Side-chain changes in a nanobody modelled against a HicB family antitoxin

The target was a type II toxin-antitoxin system HicB family antitoxin from Alphaproteobacteria.

Target sequence: MNSTYHINLFWSDEEQAWVADIPDLEPCTTFGSTRAEALSKAEELIDLWLESARANGDPIPEPRYRPAIYAFRAA

Starting nanobody, numbered sequentially along the chain: QVQLQESGGGLVQPGGSLRLSCAASGSISRFFEMGWYRQAPGKQRELVAAIYLGRLTEYADSVKGRFTISRDNAKNTVYLQMNSLKPEDTAVYYCTARDSKTGERYWGQGTQVTVSS

The two are predicted to dock like this:
């Protein structure tokens, strides 16, 4: 399930850390001292986010960010 | 409206321990994040520890192995156990929480921790 959600991975000067943010799952953001650490935590966080959403009856968002990025290539 | 109240700060000798508590009250929904930041005089506020969705923990490198974040599963209360304290841990410690539905971040007023002989 988490393999289909887009992950934004970038450096934040405000947080002084690598940020991993999942735009289709709001809020779903974590940090790491390296890119690898941030990504590893983000993958675990996606699973927990989805588990929490199901347990609470929240809607599960579609992974729209990835298709939106690639849609312009067909134009 | 969410209010965060810190407690447990104080003066402690190097090598000592403190336990900080933060209780959330008000119009409370489920929290995505609860955690602690700190700010020493003349420095930027920095992350100390966070717990996401009650399960995934994160620590600043400078506190790993010495500090432990935990949450009471039945309460909107988060704890920071601080062991092996050093003078460089001296700061105002701020509790923070982030609403799981809105993403809105709340801050406490802070509690002073001073590590000095």
């Amino acid at each position: 399930m988490n393999s289909t959600y887009h992950i934004n991975l970038f450096w934040s000067d405000e947080e002084q850390a690598w940020v991993a943010d999942i735009p289709d799952l709001e809020p779903c953001t974590t940090f790491g001292s390296t890119r690898a650490e941030a990504l590893s935590k983000a993958e675990e966080l996606i699973d927990l986010w989805l588990e929490s959403a199901r347990a609470n009856g929240d809607p599960i968002p579609e992974p729209r960010y990835r298709p939106a990025i690639y849609a312009f290539r067909a134009a | 409206q969410v209010q965060l109240q810190e407690s447990g700060g104080g003066l402690v000798q190097p090598g000592g321990s403190l336990r900080l508590s933060c209780a959330a009250s008000g119009s409370i929904s489920r929290f995505f994040e609860m955690g602690w930041y700190r700010q020493a005089p003349g420095k930027q506020r920095e992350l100390v520890a966070a717990i996401y969705l009650g399960r995934l923990t994160e620590y600043a490198d400078s506190v790993k192995g010495r500090f432990t974040i935990s949450r009471d599963n039945a309460k909107n209360t988060v704890y920071l156990q601080m062991n092996s304290l050093k003078p460089e841990d001296t700061a105002v410690y701020y509790c923070t929480a982030r609403d799981s539905k809105t993403g809105e971040r709340y801050w406490g007023q802070g509690t002073q921790v001073t590590v000095s002989s």

All structures and binding outcomes below are computed predictions, with no experimental measurements behind them.

The first design carried Glu58Val + Arg98Asn. In the binder's CDR2, Glu58 had hydrogen-bonded to target Thr30 and the Phe31 backbone and formed a salt bridge with Lys41, while CDR3 Arg98 grazed Pro27 and Thr29. With these changes in place, predicted binding fell. No reliable pose emerged, possibly because valine could not replace the polar bonds.

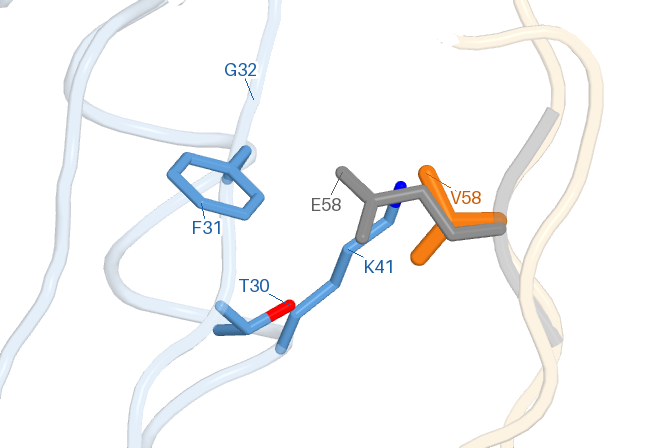
Glu58Val overlaid on the starting pose near Thr30, Phe31 and Lys41, with the old side chain gray, the new one orange and target residues blue. The close-ups each come from a single predicted structure, whose polar contacts are dashed; a bond that most other predictions lack is treated as absent in the text.

Glu58Tyr + Ser100Ala replaced the same glutamate and a CDR3 serine that skimmed target Glu26 and Pro27. The pair seemed highly favorable to predicted binding, and this design became the parent, the basis for further changes. Tyr58 lay against target Phe31 and Gly32, while Ala100 remained peripheral. Binder Leu47 gained a backbone hydrogen bond with target Glu15, although binder Arg30 lost its contacts. A flat ring probably suited the surface beside the glycine, but its effect was not isolated.

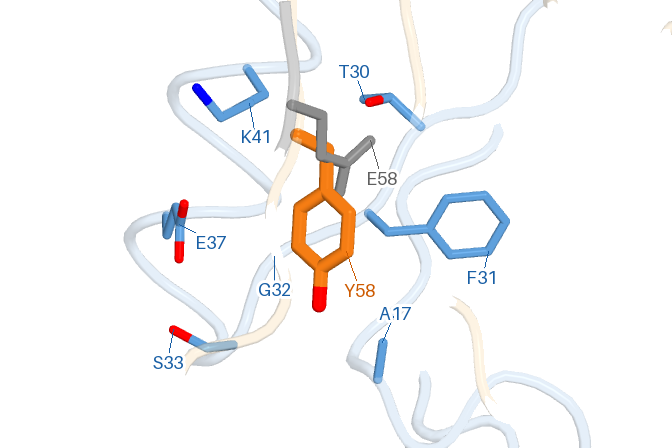
Glu58Tyr beside target Phe31 and Gly32.

Two changes were made in CDR2: Tyr52Met + Leu56Phe. Tyr52 had rested on target Thr30, Phe31 and Leu45, and Leu56 on the helix bearing Lys41, Glu44 and Leu45. The predicted outcome was a steep decline in binding. The complex could not be modelled with confidence, and either change could have spoiled the fit.

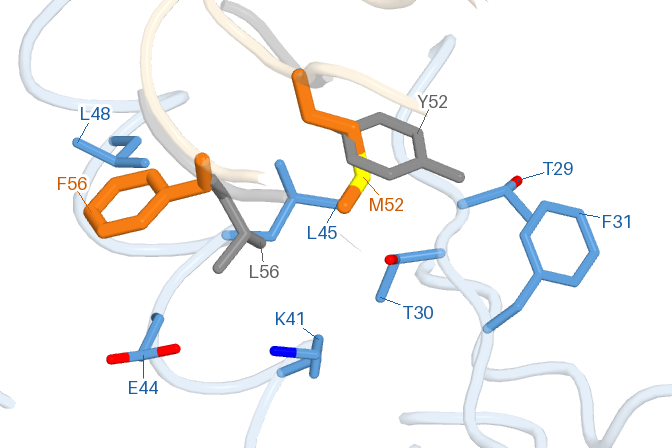
Tyr52Met + Leu56Phe overlaid on the parent's pose near target Thr30, Phe31 and Leu45.

Ala100Met lengthened a binder side chain that only brushed target Glu26 and Pro27. All told, the variant was predicted to bind no differently, and the parent was kept. Methionine made the same glancing contacts, suggesting that it lay at the rim of the interface.

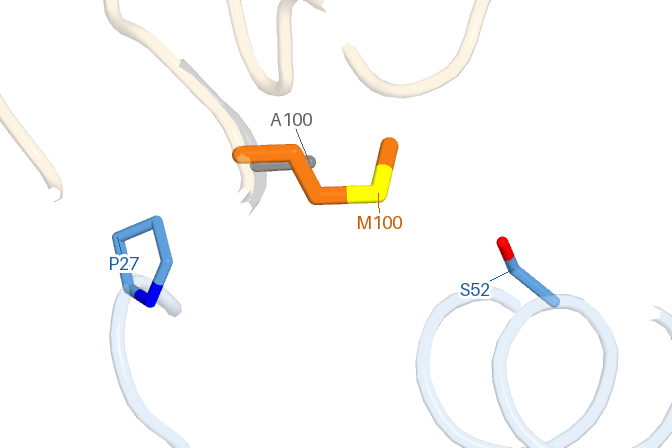
Ala100Met near target Pro27 and Ser52.

Phe32Arg + Tyr58Arg replaced two binder rings: CDR1 Phe32, nestled among target Pro27, Cys28, Thr29, Leu45 and Trp49, and Tyr58, against Phe31 and Gly32. The modelled complex was far less tight than the parent's. Its geometry was uncertain, but burying charge against these largely nonpolar surfaces would probably be costly.

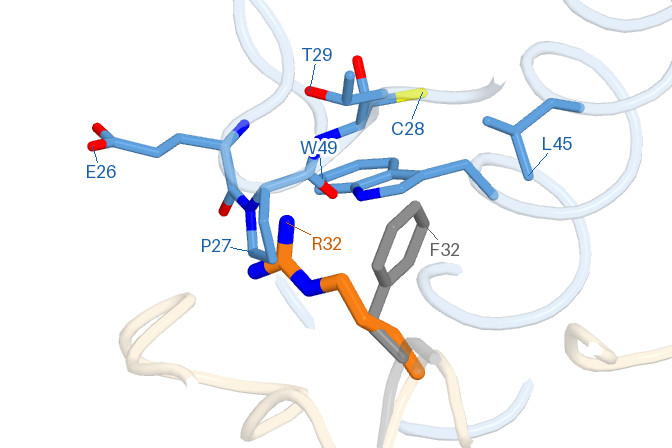
Phe32Arg overlaid on the parent's pose near target Pro27, Leu45 and Trp49.

Tyr52Thr shortened the binder residue touching target Thr30, Phe31 and Leu45. With it in place, predicted binding fell sharply, and no dependable pose was found. Threonine may have been too short to fill the space between the target's strand and helix.

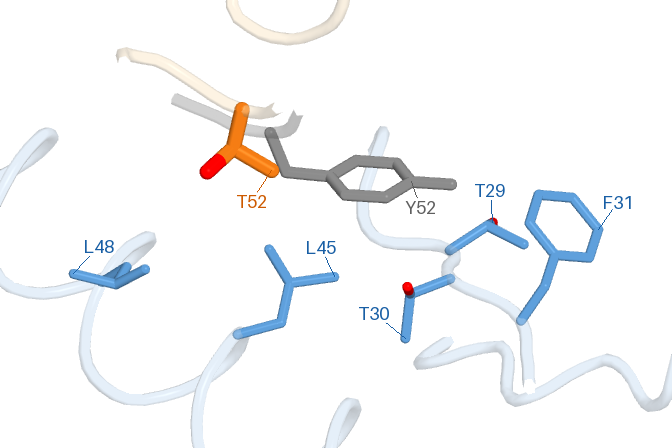
Tyr52Thr overlaid on the parent's pose near target Thr30, Phe31 and Leu45.

Tyr52Val + Lys101Arg altered that tyrosine and a CDR3 lysine that formed a salt bridge with target Asp58. The combination appeared unfavorable to predicted binding. Val52 only just reached target Thr29 and Leu45, Arg101 found no lasting partner, and binder Phe32 lost touch with target Trp49. Both looser packing and the missing salt bridge may have contributed.

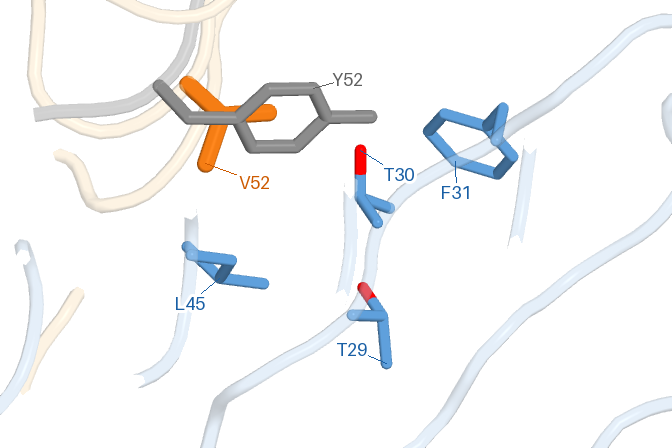
Tyr52Val near target Thr29 and Leu45.

One change was made to the binder: Tyr58Met, at the ring covering target Phe31 and Gly32. The computed outcome was a large decline in binding, with no trustworthy pose. A flexible hydrophobic chain apparently could not stand in for the flat tyrosine.

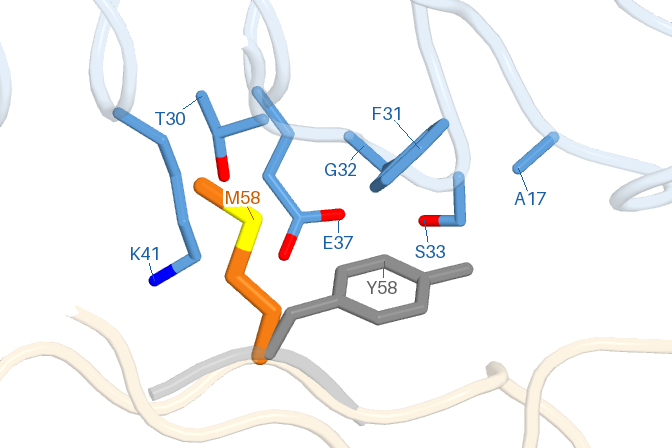
Tyr58Met overlaid on the parent's pose near target Phe31 and Gly32.

Leu56Phe + Arg98Ile changed the binder leucine lying along target Lys41, Glu44 and Leu45, and the arginine now resting on Pro27. Overall, the variant was predicted to bind much more weakly and could not be placed reliably. Phe56 may have crowded the helix, though it was never tested alone.

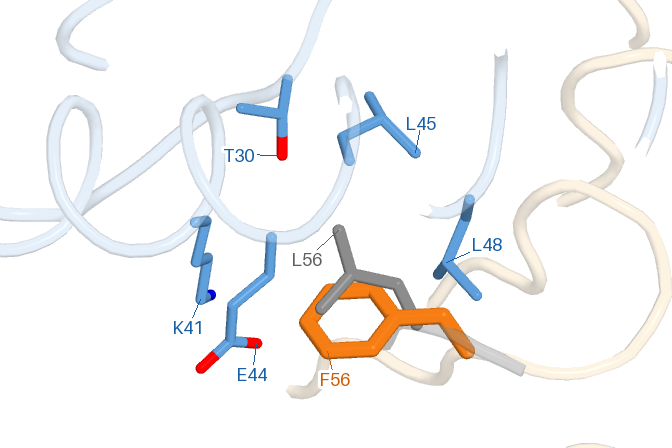
Leu56Phe near target Lys41, Glu44 and Leu45.

Tyr52Leu substituted the binder ring contacting target Thr30, Phe31 and Leu45. The resulting complex was predicted to be tighter, and the variant became the parent. Leu52 kept Thr30 and Leu45, while binder Glu33 came against target Phe31. Leucine plausibly fitted more comfortably than tyrosine while retaining reach that threonine and valine lacked.

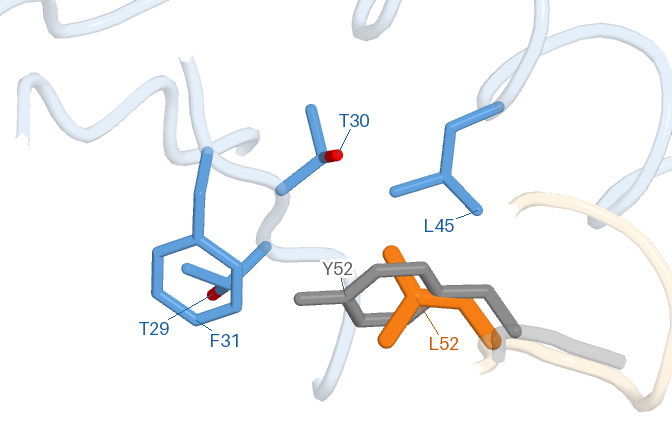
Tyr52Leu between target Thr30 and Leu45.

Phe32Leu + Tyr59His changed the binder ring spanning target Pro27, Cys28, Thr29, Leu45 and Trp49, and a CDR2 tyrosine that grazed Ser33. With both in place, predicted binding dropped. Leu32 retained only Pro27 and Cys28, while His59 stayed marginal. Lost reach toward the target helix was the likelier cause.

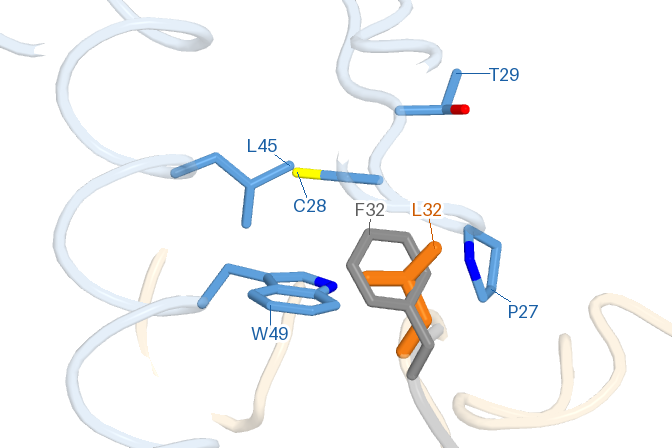
Phe32Leu near target Pro27, Cys28, Leu45 and Trp49.

Leu52His + Arg105Lys replaced the binder leucine against target Thr30 and Leu45, and a CDR3 arginine with no stable partner. These changes seemed favorable to predicted binding and were carried into a new parent. His52 hydrogen-bonded to target Thr30 and the Thr29 backbone and touched Phe31. Lys105 formed a salt bridge with target Glu15, and binder Arg30 regained Asn56 and Asp58. A compact polar ring probably suited the threonine-bearing strand, but either change could have driven the gain.

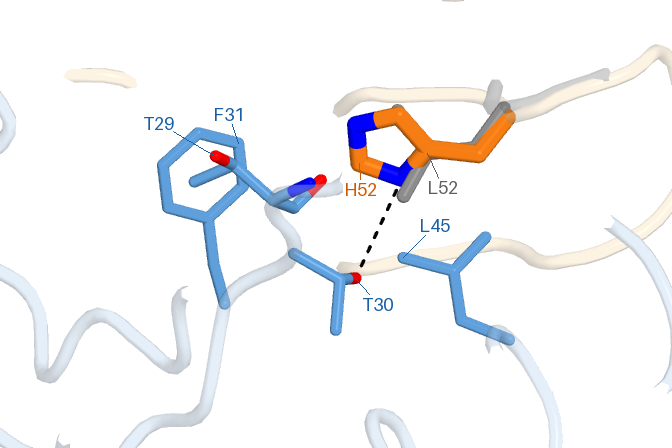
Leu52His beside target Thr29, Thr30 and Phe31.

The binder next received Leu53Tyr + Tyr58Ile. CDR2 Leu53 had sat against target Leu48 and Trp49, and Tyr58 against Phe31 and Gly32. The predicted outcome was a marked decline in binding. Tyr53 additionally reached target Leu45 and Ser52, but Ile58 traded Gly32 for Lys41, and binder Ala50 and His52 lost Phe31. Poorer packing around Phe31 may have outweighed the added helix contacts.

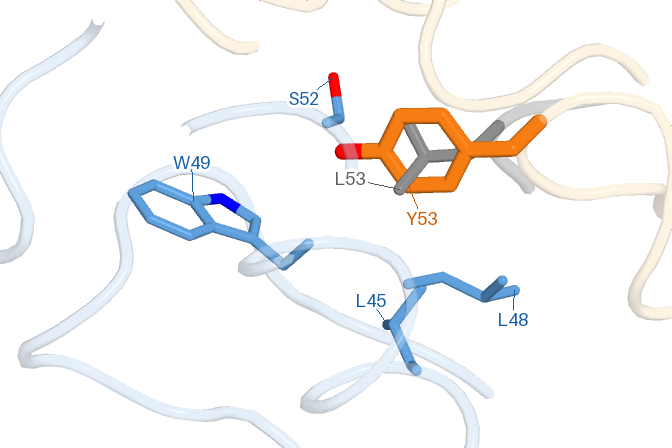
Leu53Tyr near target Leu45, Leu48, Trp49 and Ser52.

Ala50Leu + Thr57Gly altered two CDR2 residues: Ala50 touched target Phe31, and the Thr57 backbone hydrogen-bonded to Lys41. Taken together, the variant was expected to bind far more weakly. Both contacts survived, but the framework's Gln44, Glu46 and Leu47 lost interactions with target Asp13, Gln16 and Glu15, respectively. Extra bulk or a more flexible backbone may have shifted the binder.

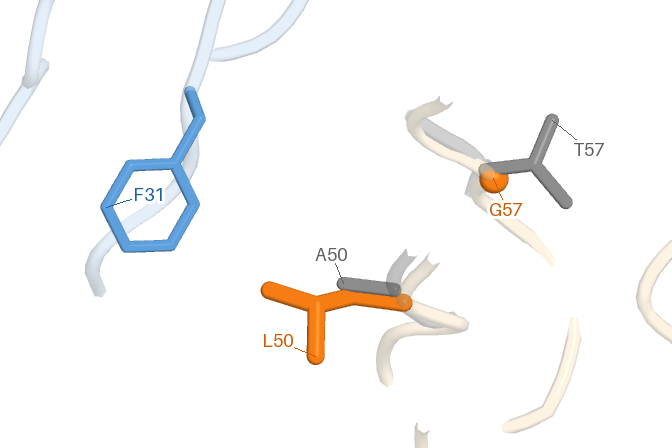
Ala50Leu + Thr57Gly with target Phe31.

His52Ala removed the binder ring that hydrogen-bonded to target Thr29 and Thr30 and leaned on Phe31. The complex was predicted to be much less tight than the parent's, and its pose was unresolved. A methyl group presumably supplied neither the bonds nor the volume.

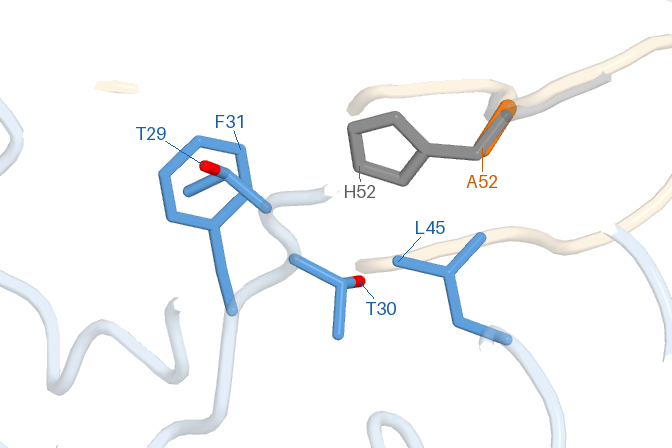
His52Ala overlaid on the parent's pose near target Thr29, Thr30 and Phe31.

His52Thr put a small polar residue at the same contact with target Thr29, Thr30 and Phe31. With it in place, computed binding fell steeply, again without a credible pose. Hydrogen-bonding ability without sufficient reach was apparently not enough.

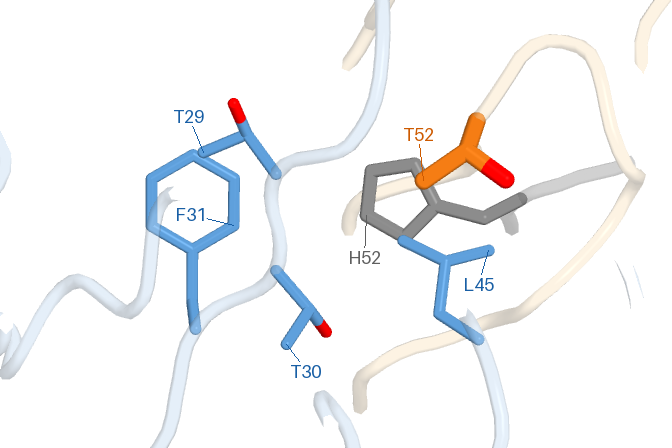
His52Thr near target Thr29, Thr30 and Phe31.

His52Tyr + Ala100Phe enlarged that histidine and the binder alanine skimming target Glu26 and Pro27. The pair appeared strongly unfavorable to predicted binding. Tyr52 touched target Thr30, Phe31 and Leu45 without histidine's hydrogen bonds, and Phe100 reached Trp49. Binder Arg30 lost its contacts, while binder Arg45 and Lys101 gained salt bridges. The lost hydrogen bonds probably mattered, though Phe100 may also have contributed.

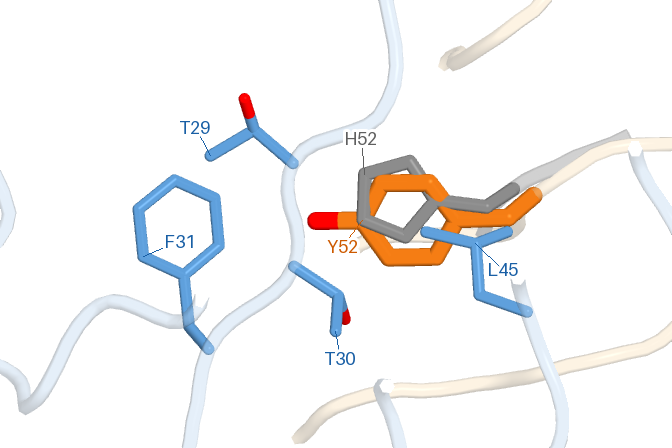
His52Tyr near target Thr29, Thr30, Phe31 and Leu45.

Two changes were made to the binder: Phe32Tyr + Tyr58Gln. Phe32 had bridged target Pro27, Cys28 and Thr29 to Leu45 and Trp49, and Tyr58 had covered Phe31 and Gly32. The predicted outcome was a large decline in binding, with no convincing pose. Burying a hydroxyl at 32, losing the ring at 58, or both could have been responsible.

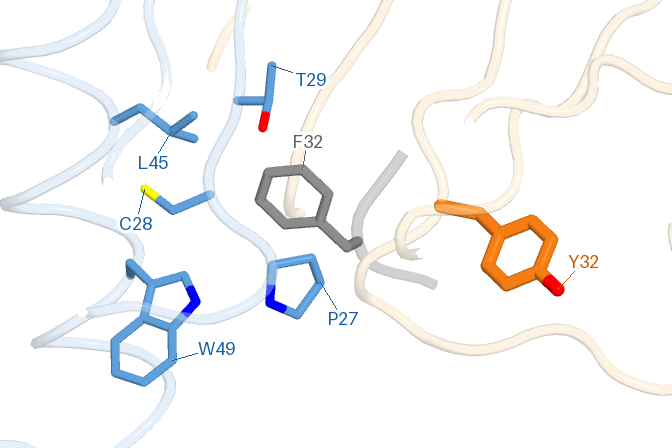
Phe32Tyr near target Pro27, Leu45 and Trp49.

The best design overall carried Tyr52His + Glu58Tyr + Ser100Ala + Arg105Lys. It had a confidently modelled interface and was predicted to bind far better than the starting nanobody.

Final sequence: QVQLQESGGGLVQPGGSLRLSCAASGSISRFFEMGWYRQAPGKQRELVAAIHLGRLTYYADSVKGRFTISRDNAKNTVYLQMNSLKPEDTAVYYCTARDAKTGEKYWGQGTQVTVSS

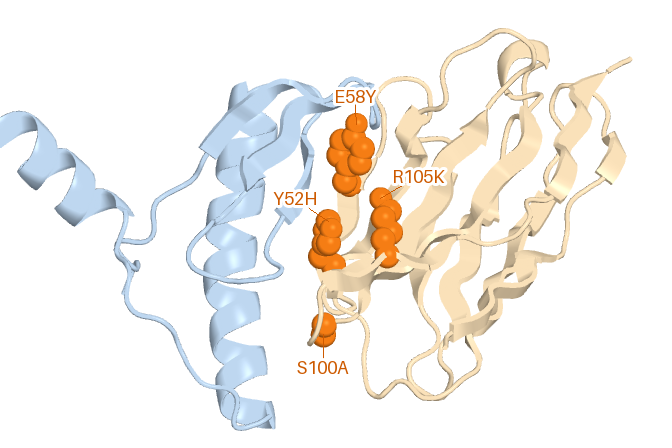
The final complex, with the target pale blue, the binder pale orange and side chains differing from the start as orange spheres.

The predictions favored a binder that covered the target's Thr29 to Gly32 strand and the neighboring helix with closely fitted side chains. Binder position 58 did best with tyrosine over target Phe31 and Gly32. Position 52 favored a medium-sized residue: leucine improved on tyrosine, and histidine, tested alongside Lys105, added hydrogen bonds to the strand. Phenylalanine at 32 linked the target's Pro27 loop to Leu45 and Trp49. The best design also kept leucines at 53 and 56 and alanine at 50, although these were only changed in pairs. Around this core, binder Arg30, Arg55, Lys64 and Lys105 paired with target Asp58, Glu51, Glu37 and Glu15, respectively, and the framework held the Asp13 to Gln16 segment. Position 100 accepted alanine or methionine.

The predictions disfavored short side chains at 52 and every replacement tried for Tyr58. With less certainty, because those changes came in pairs, they also argued against replacing Phe32 or adding bulk at 50, 53 and 56.